The target was a PqqD family chaperone of lasso peptide biosynthesis from Paenibacillaceae, with this sequence: MSASNLLLTGFVSQCPGNIVSDMDGEKVMLSVQNGKYYNLGETGGRIWDLIGSSTPIAGILSALTAEYEVDHNECKENMLSFLNHLHHHQLITFSNAEGQ

The starting binder was an antibody Fv: VH: EVQLLESGGGLVQPGGSLRLSCAASGFTDERGRMSWVRQAPGKGLEWVSSISWNSDKIYYADSVKGRFTISRDNSKNTLYLQMNSLRAEDTAVYYCARKRRRGSARRRRGHVWGQGTTVTVSS VL: QAVLTQPASLSASPGASASLTCTLRSGIDIEFTNIYWYQQKPGSPPQYLLRYAFNFDKQQGSGVPSRFSGSKDASANAGILLISGLQSEDEADYYCMILLRRGFVFGGGTKLTVL

Structure prediction before any mutation:
Amino acid sequence: MSASNLLLTGFVSQCPGNIVSDMDGEKVMLSVQNGKYYNLGETGGRIWDLIGSSTPIAGILSALTAEYEVDHNECKENMLSFLNHLHHHQLITFSNAEGQ
Amino acid sequence: EVQLLESGGGLVQPGGSLRLSCAASGFTDERGRMSWVRQAPGKGLEWVSSISWNSDKIYYADSVKGRFTISRDNSKNTLYLQMNSLRAEDTAVYYCARKRRRGSARRRRGHVWGQGTTVTVSS
Amino acid sequence: QAVLTQPASLSASPGASASLTCTLRSGIDIEFTNIYWYQQKPGSPPQYLLRYAFNFDKQQGSGVPSRFSGSKDASANAGILLISGLQSEDEADYYCMILLRRGFVFGGGTKLTVL
Repeated sequence: MSASNLLLTGFVSQCPGNIVSDMDGEKVMLSVQNGKYYNLGETGGRIWDLIGSSTPIAGILSALTAEYEVDHNECKENMLSFLNHLHHHQLITFSNAEGQ
Repeated sequence: EVQLLESGGGLVQPGGSLRLSCAASGFTDERGRMSWVRQAPGKGLEWVSSISWNSDKIYYADSVKGRFTISRDNSKNTLYLQMNSLRAEDTAVYYCARKRRRGSARRRRGHVWGQGTTVTVSS
Repeated sequence: QAVLTQPASLSASPGASASLTCTLRSGIDIEFTNIYWYQQKPGSPPQYLLRYAFNFDKQQGSGVPSRFSGSKDASANAGILLISGLQSEDEADYYCMILLRRGFVFGGGTKLTVL
């Protein structure tokens, strides 16, 4: 079972200290902490912009489904997988502020 | 139909200069990054330089930094590459490329390439 | 050290599939990389095939057949261009490219031969 269900009820926020550029709609980032280069892509870059402060994960899904013509369940699964990858790379923080 | 047409190539001696132009036609979105990419005979593709739509972000490959200058004139929809202090290893076909971008549209096209202009640096 | 590494050549039979790899050097994570693929035939400029970042963030080039697809192999830190149902016209050089903060970087290219 994927960790995606555990993230849906929570909140995410950007970790500080990353050097970020918008390269024609693609978000390109250097993590000083990790010493690694990341390209978040176009859609991933949009997700990054939405989480500049603590943001409910469900709100990200609502924004993406309003902005893109995409299947809701497919969007949810891909969004959660992407957020989980960011969290694993210590690029975002996760909290379960509502007790879930 | 987006088209890019390069010009200004030719034969030049080492140490010489050339100015390449890339005229764009058929564009409906002026905000695309433009780039020069070159290909030496029998070799792979090598990025040379890029410029943002408003010219506030300009980047060069290390191999050309200090010798080449990229610029654009959006009123003429034209990209330029001023090449100074040319060397034999600058011999290549030079392609102009542009990433097509539409404002809020979700679909994006890939890069559009010109047909290339040939630069030969030979004594 | 090369940023992108591609095998120099690959051969496959008509009707088969070819899997072209583009391996990133240490410090660039394939899971967070938008990979562009280009086809180039002799005497012609490169032509855009597709890009792949994530399942929901990919794009097929205009007029590019669906038998061309992109994916990633995280364990190999590599992007993959899959060409199924190979045809003789697929014989070409194939380049991967990524956008770094300071510009494009191309792989060295793979010459695909269809025998």

The site combined a stretch of target strands, including M23, E26, Y37 and Y38, with neighboring helices carrying E42, T43, F82 and H85. In the starting model, CDR-L1 paired with the backbone of target Y37 and N39, CDR-L2 laid aromatic side chains against the helices, and basic VH residues met the acidic target residues D24, E26 and E42.

All structures and binding effects here were computed rather than measured, so they may be mistaken. Numbering runs sequentially along each chain instead of following an antibody scheme. Each variant was built on, and compared with, the best design up to that point, called the reference.

## Variant 1: VL F56W

With VL F56W applied, binding was predicted to strengthen. The phenylalanine in CDR-L2 had rested against target T43, I47 and N78. Tryptophan kept T43 and N78 and reached F82 in place of I47, so its larger ring may have filled the space between the helices better. Next door, VL D57 also lost its close approach to the like-charged target E42. This variant became the reference.

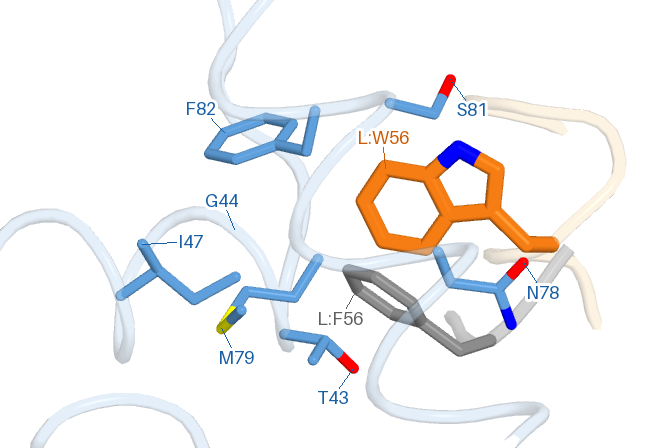
VL F56W, with the old side chain in gray, the new one in orange, and target residues including T43, I47, N78 and F82 in blue. Only one of the repeated predictions is pictured each time, with dashes for its possible hydrogen bonds; a bond that most other predictions lack is treated as absent in the text.

## Variant 2: VH R101K

Predicted binding under VH R101K was preserved. The CDR-H3 arginine had formed a salt bridge with target D24, whereas lysine found no lasting partner despite having the same charge. That bridge apparently contributed little, perhaps because other binder residues also engaged D24. The reference stayed as it was.

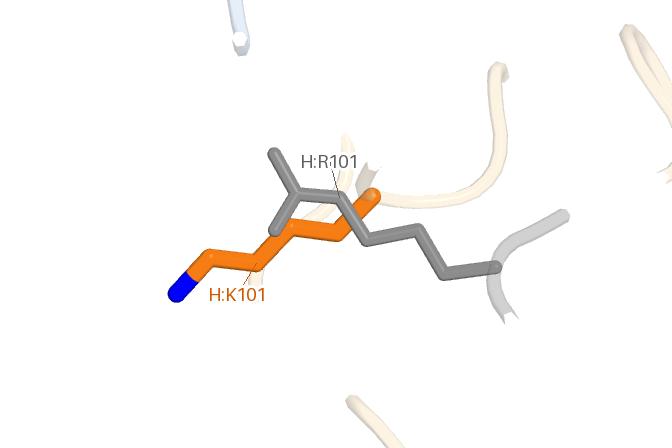
VH R101K, with the old binder laid onto the new pose and no target residue near enough to draw.

## Variant 3: VH R101Y/VL F104K

VH R101Y/VL F104K yielded a binder expected to grip the target more firmly than the reference. The tyrosine gave up the arginine's salt bridge to target D24 and made no stable contact. In CDR-L3, lysine replaced a phenylalanine that had not engaged the target, lying against target M23 and forming its own bridge to D24. Elsewhere, the backbone of VL R101 gained a hydrogen bond to target S21, while that of VH R33 lost one to target D24.

A positive charge may have been better placed on CDR-L3, but neither mutation was tested alone. Both were carried forward.

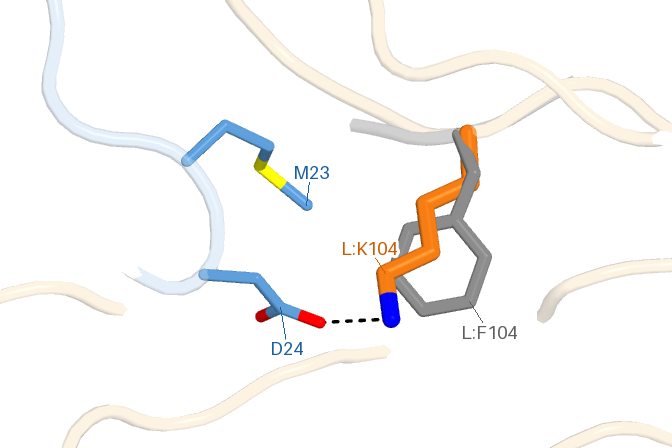
VL F104K beside target M23 and D24.

## Variant 4: VH Y59D

The mutation modeled here was VH Y59D, and it appeared to leave binding unaffected. The CDR-H2 tyrosine had leaned on target M23, which aspartate only grazed. VL K104 also slipped off M23, while VL L100 gained contact with target Y37 and VL R51 with target E42. These shifts may have offset one another, and the tyrosine was retained.

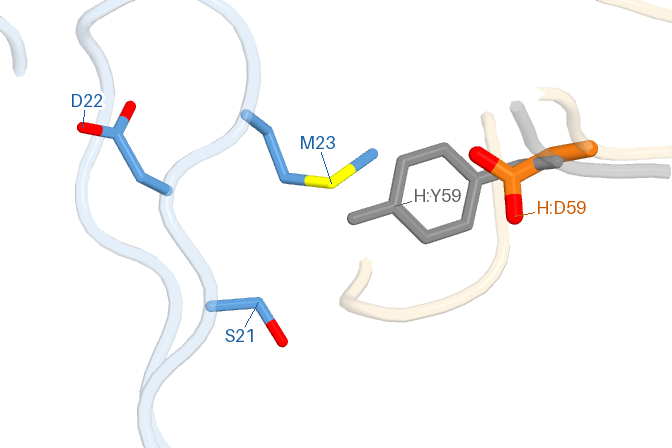
VH Y59D near target S21, D22 and M23.

## Variant 5: VH K57Y

Benchmarked against the reference, VH K57Y ranked about equally for predicted binding. Lysine and tyrosine at this CDR-H2 position both sat against target D22. The lysine had not formed a salt bridge there, which may explain why its charge was dispensable. The mutation was not kept.

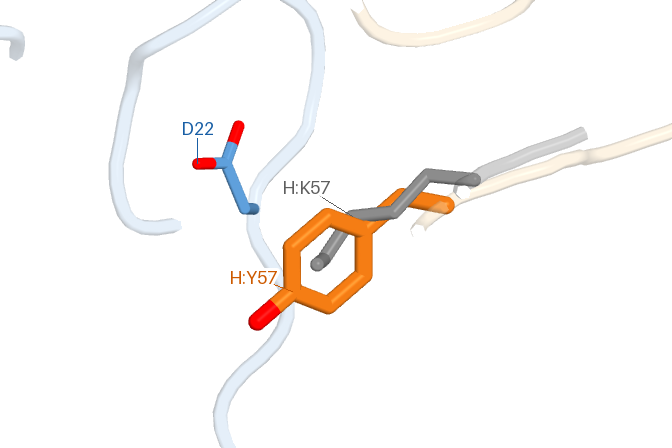
VH K57Y next to target D22.

## Variant 6: VL F32L

When VL F32L was introduced, binding was expected to stay much the same. This CDR-L1 phenylalanine occupied a pocket lined by target Y38, L40, F82, H85, L86 and H89. Leucine, smaller but still hydrophobic, reached all of these except L40 and kept the backbone hydrogen bond with target N39. Neighboring VL T33 added a backbone bond to N39 as well. Leucine seemed an adequate substitute without being an improvement, so phenylalanine stayed.

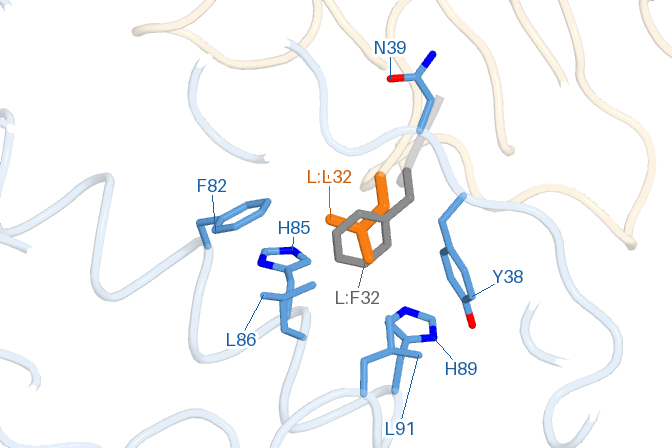
VL F32L among target residues including Y38, N39, F82, H85, L86 and H89.

## Variant 7: VL L99M

Binding under VL L99M was maintained in the prediction. The CDR-L3 leucine had contacted target M23 and E26, and methionine kept both while extending to D24. A nonpolar side chain touching an aspartate probably offered little extra, and the reference was unchanged.

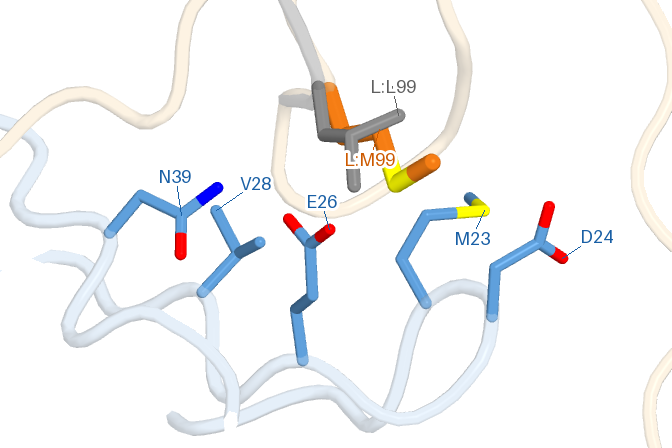
VL L99M with target M23, D24, E26, V28 and N39.

## Variant 8: VH R102Y/VL D29E

VH R102Y/VL D29E gave a binder predicted to hold the target about as firmly as the reference. Neither arginine nor tyrosine at the CDR-H3 position made a persistent contact in these models. In CDR-L1, glutamate retained the aspartate's salt bridge to target K36 and added some packing against it. The charge pairing was thus essentially the same, and neither mutation was adopted.

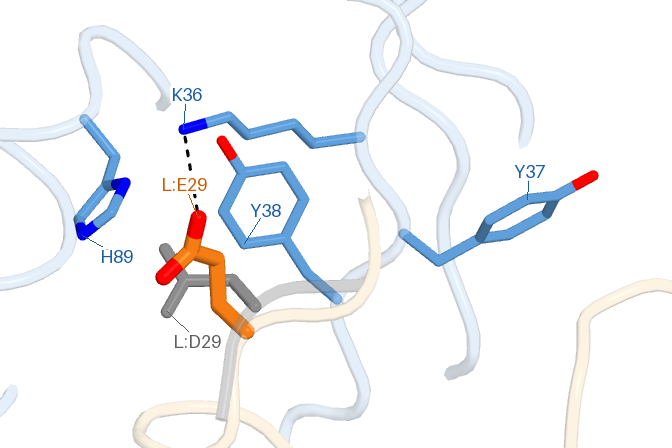
VL D29E beside target K36, Y37, Y38 and H89.

## Variant 9: VL F32Y

Modeling VL F32Y suggested no real effect on binding. Tyrosine kept target Y38, H85 and H89 and the backbone pairing with N39. It gained a hydrogen bond to the backbone of H85 but lost the hydrophobic contacts with L40, F82 and L86. This looked like an even trade of packing for a polar interaction, and it was not taken forward.

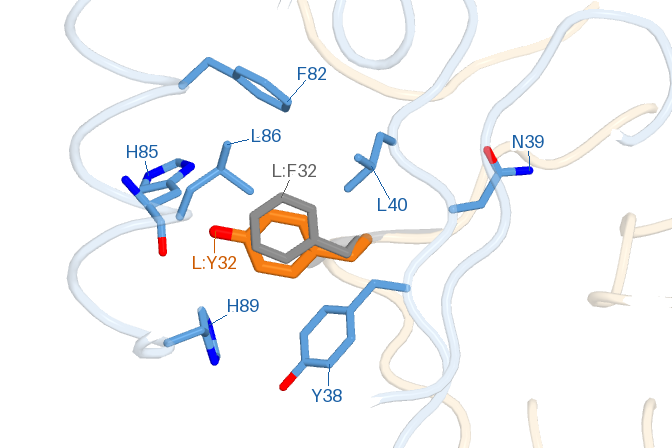
VL F32Y with target Y38, N39, L40, F82, H85, L86 and H89.

## Variant 10: VL D57S

Set against the reference, VL D57S came out level for computed binding. The CDR-L2 aspartate had only brushed target T43, and serine made no consistent contact, so there was little to lose locally. Farther away, VH K99 lost its salt bridge to target E42 as VH R102 settled against target E42 and Y68. The reference kept its aspartate.

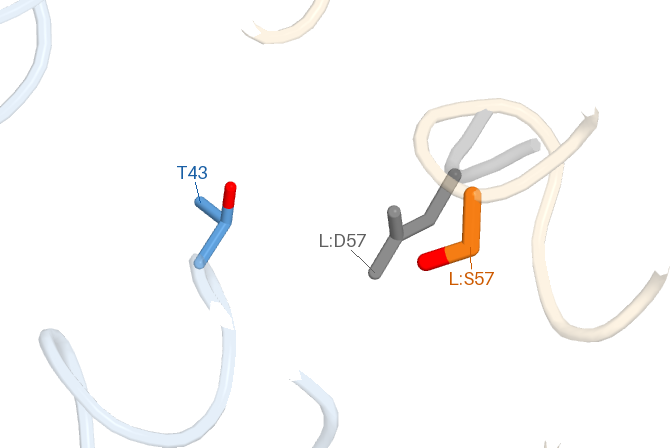
VL D57S near target T43.

## Variant 11: VH Y59G

With VH Y59G in place, binding was predicted to persist unchanged. Removing the side chain ended its contact with target M23. VH K99 lost its bonds to target D24 and E42, while VH R33 and R108 picked up hydrogen bonds with D24. Together with VH Y59D, this suggested that the ring was not essential in this reference. Glycine was not adopted.

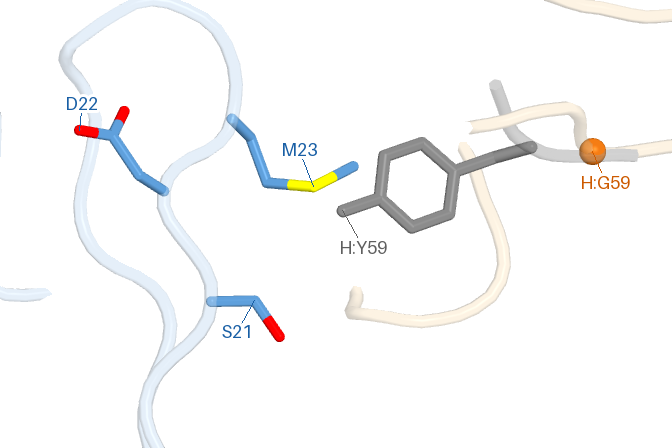
VH Y59G alongside target S21, D22 and M23.

## Variant 12: VL F32M

Modeled binding under VL F32M was preserved. Of the phenylalanine's pocket contacts, methionine retained only target Y38 and H85, along with the backbone bond to N39. The rest of the pocket therefore seemed to matter less than its appearance implied. The reference did not change.

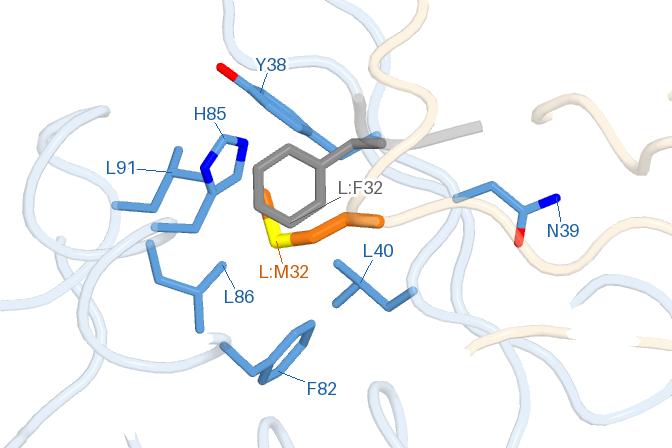
VL F32M among target residues including Y38, N39, F82 and H85.

## Variant 13: VL L99W

VL L99W produced a binder predicted to grip the target less firmly than the reference. Tryptophan touched target M23 and E26 just as leucine had, but its surroundings changed. VH K99 lost its salt bridge to target E26, VL K104 came off target M23, and VL R101 lost its backbone hydrogen bond to target S21.

New contacts from VH K57 to target D22 and from VL R101 to target V28 apparently did not compensate. Since flexible methionine had been tolerated, the likely problem was a bulky, rigid ring displacing its neighbors. Leucine was retained.

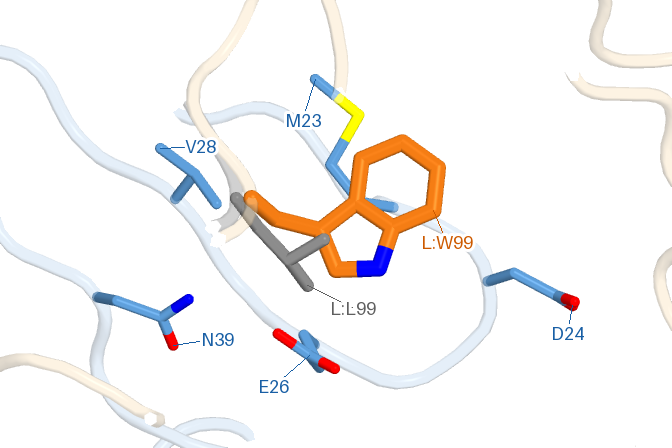
VL L99W with target M23, D24, E26, V28 and N39.

## Variant 14: VL R101V

What was modeled in this case was VL R101V, and it appeared to enhance binding. The CDR-L3 arginine had lain against target I19. Valine kept the backbone hydrogen bond to target S21 and nestled against V28, M29, L30 and Y37 instead. A short, branched, nonpolar side chain plausibly suited this hydrophobic face of the strands better than a long charged one.

VL D29 also gained a backbone bond with target Y37, and VH Y59 gained contact with target S21 and D22. This became the new reference.

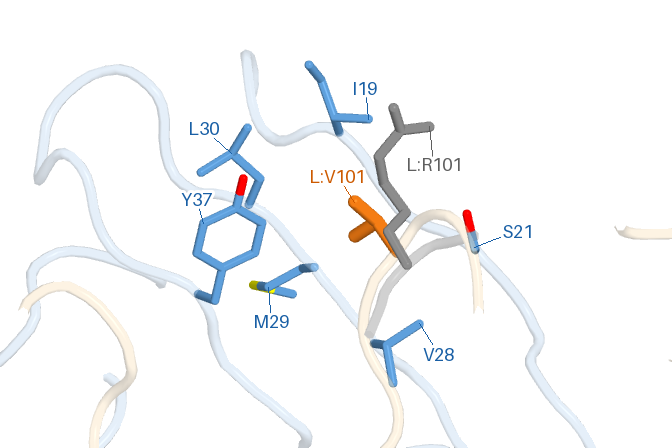
VL R101V with target I19, S21, V28, M29, L30 and Y37.

## Variant 15: VH K99A/VL G103S

Compared with the reference, VH K99A/VL G103S ranked lower for predicted binding. The CDR-H3 lysine had bridged to target E26 and E42 and hydrogen-bonded to the backbone of D24, whereas alanine merely touched D24. In CDR-L3, glycine and serine alike only skimmed target M23. VH Y59 also lost its hold on target S21 and D22.

Removing a positive charge from an acidic cluster was the likelier cause, although an effect of the serine could not be excluded. Both mutations were dropped.

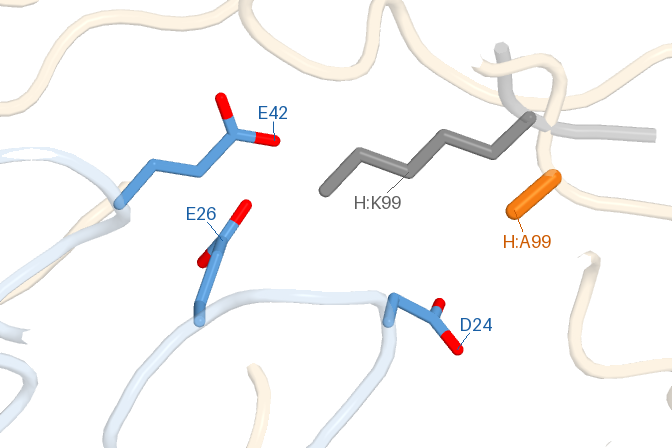
VH K99A facing target D24, E26 and E42.

## Variant 16: VL D57E

When VL D57E was applied, binding was expected to strengthen. The aspartate had no stable contact in this reference. Glutamate, longer by a methylene, lay against target G41 and hydrogen-bonded to the backbone of E42 and T43. These residues began a helix, where exposed backbone amides commonly welcome a carboxylate, and that may have outweighed the nearby negative charge of E42. The neutral result with the short serine also fitted a need for reach.

In addition, VL R51 gained a salt bridge to target E26, VL N34 met target N39, and VL F54 met target S81. The mutation was carried forward.

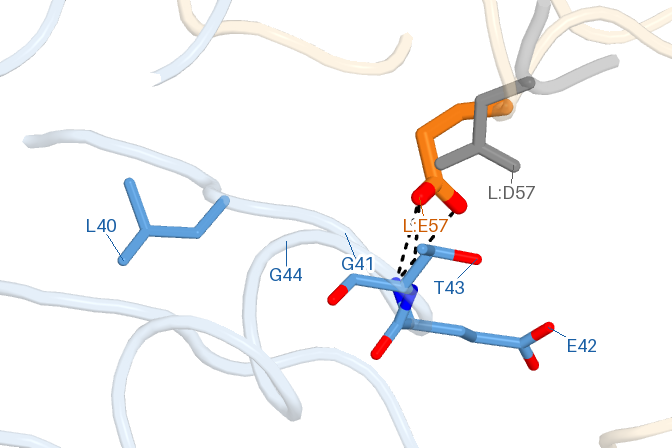
VL D57E beside target L40, G41, E42, T43 and G44.

## Variant 17: VH R102S

Under VH R102S, computed binding held steady. In this reference the CDR-H3 arginine rested on target E42 and hydrogen-bonded to Y68, but also sat near the positive R46. Serine shed all of these, and VH A105 moved against target Y68. Lost attraction and relieved repulsion may have roughly cancelled, and arginine was kept.

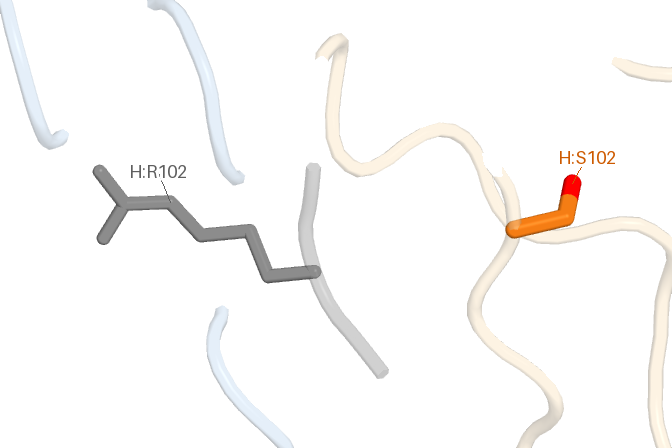
VH R102S, with the old binder overlaid on the new pose and no target residue within drawing range.

## Variant 18: VL F32D

VL F32D yielded a binder predicted to hold on about as firmly as the reference. Aspartate abandoned most of the hydrophobic pocket but kept target Y38 and the backbone bond with N39, adding a salt bridge to K36 and a hydrogen bond to H85. Nearby, VL D29 lost its backbone bond with target Y37, while VL N34 gained a hydrogen bond to target N39. Polar partners at the pocket's rim probably made this drastic change tolerable. It was not adopted.

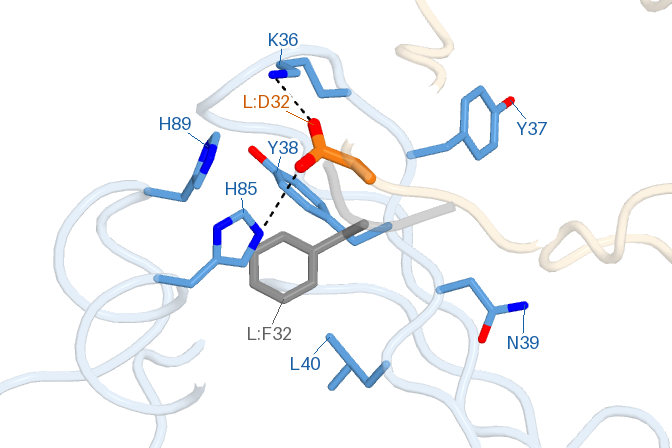
VL F32D with target residues including K36, Y38, N39 and H85.

## The resulting design and what the target favored

The best design carried VH R101Y and VL F56W/D57E/R101V/F104K. It ranked far above the start for predicted binding, and its interface was modeled with confidence. Its sequence was: VH: EVQLLESGGGLVQPGGSLRLSCAASGFTDERGRMSWVRQAPGKGLEWVSSISWNSDKIYYADSVKGRFTISRDNSKNTLYLQMNSLRAEDTAVYYCARKRYRGSARRRRGHVWGQGTTVTVSS VL: QAVLTQPASLSASPGASASLTCTLRSGIDIEFTNIYWYQQKPGSPPQYLLRYAFNWEKQQGSGVPSRFSGSKDASANAGILLISGLQSEDEADYYCMILLVRGKVFGGGTKLTVL

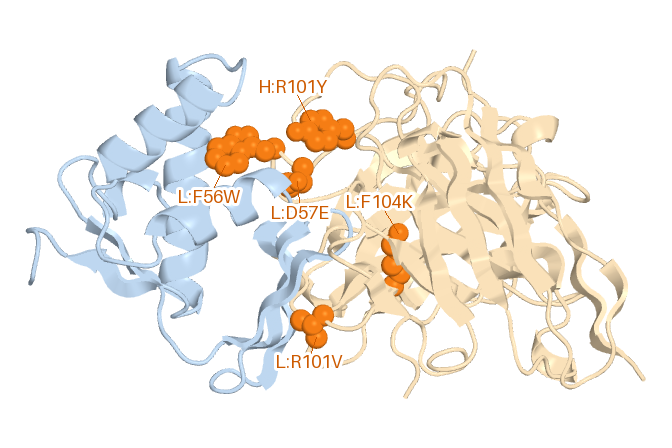
The whole final complex, with the target in pale blue, the binder in pale orange, and side chains that differ from the start as orange spheres.

The predictions favored hydrophobic side chains matched in size to their patch. That meant tryptophan at VL 56, which ended up against target T43, I47, N78 and M79, and compact valine at VL 101, against target V28, M29, L30 and Y37. VL 99 accepted leucine or methionine, but tryptophan there was something to avoid.

Among charged residues, they favored glutamate at VL 57, long enough to reach the backbone of target E42 and T43. Lysines at VH 99 and VL 104, facing the acidic patch of target D24, E26 and E42, also looked worth keeping, though the evidence for each came from paired mutations.

CDR-L1 held the target strand through its backbone. Every residue tried at VL 32 kept the bond to target N39 and contact with Y38 and H85, and none outperformed phenylalanine. Substitutions at VH 57, 59 and 102 likewise made little predicted difference, so a side chain's presence at the interface did not by itself mean that the design depended on it.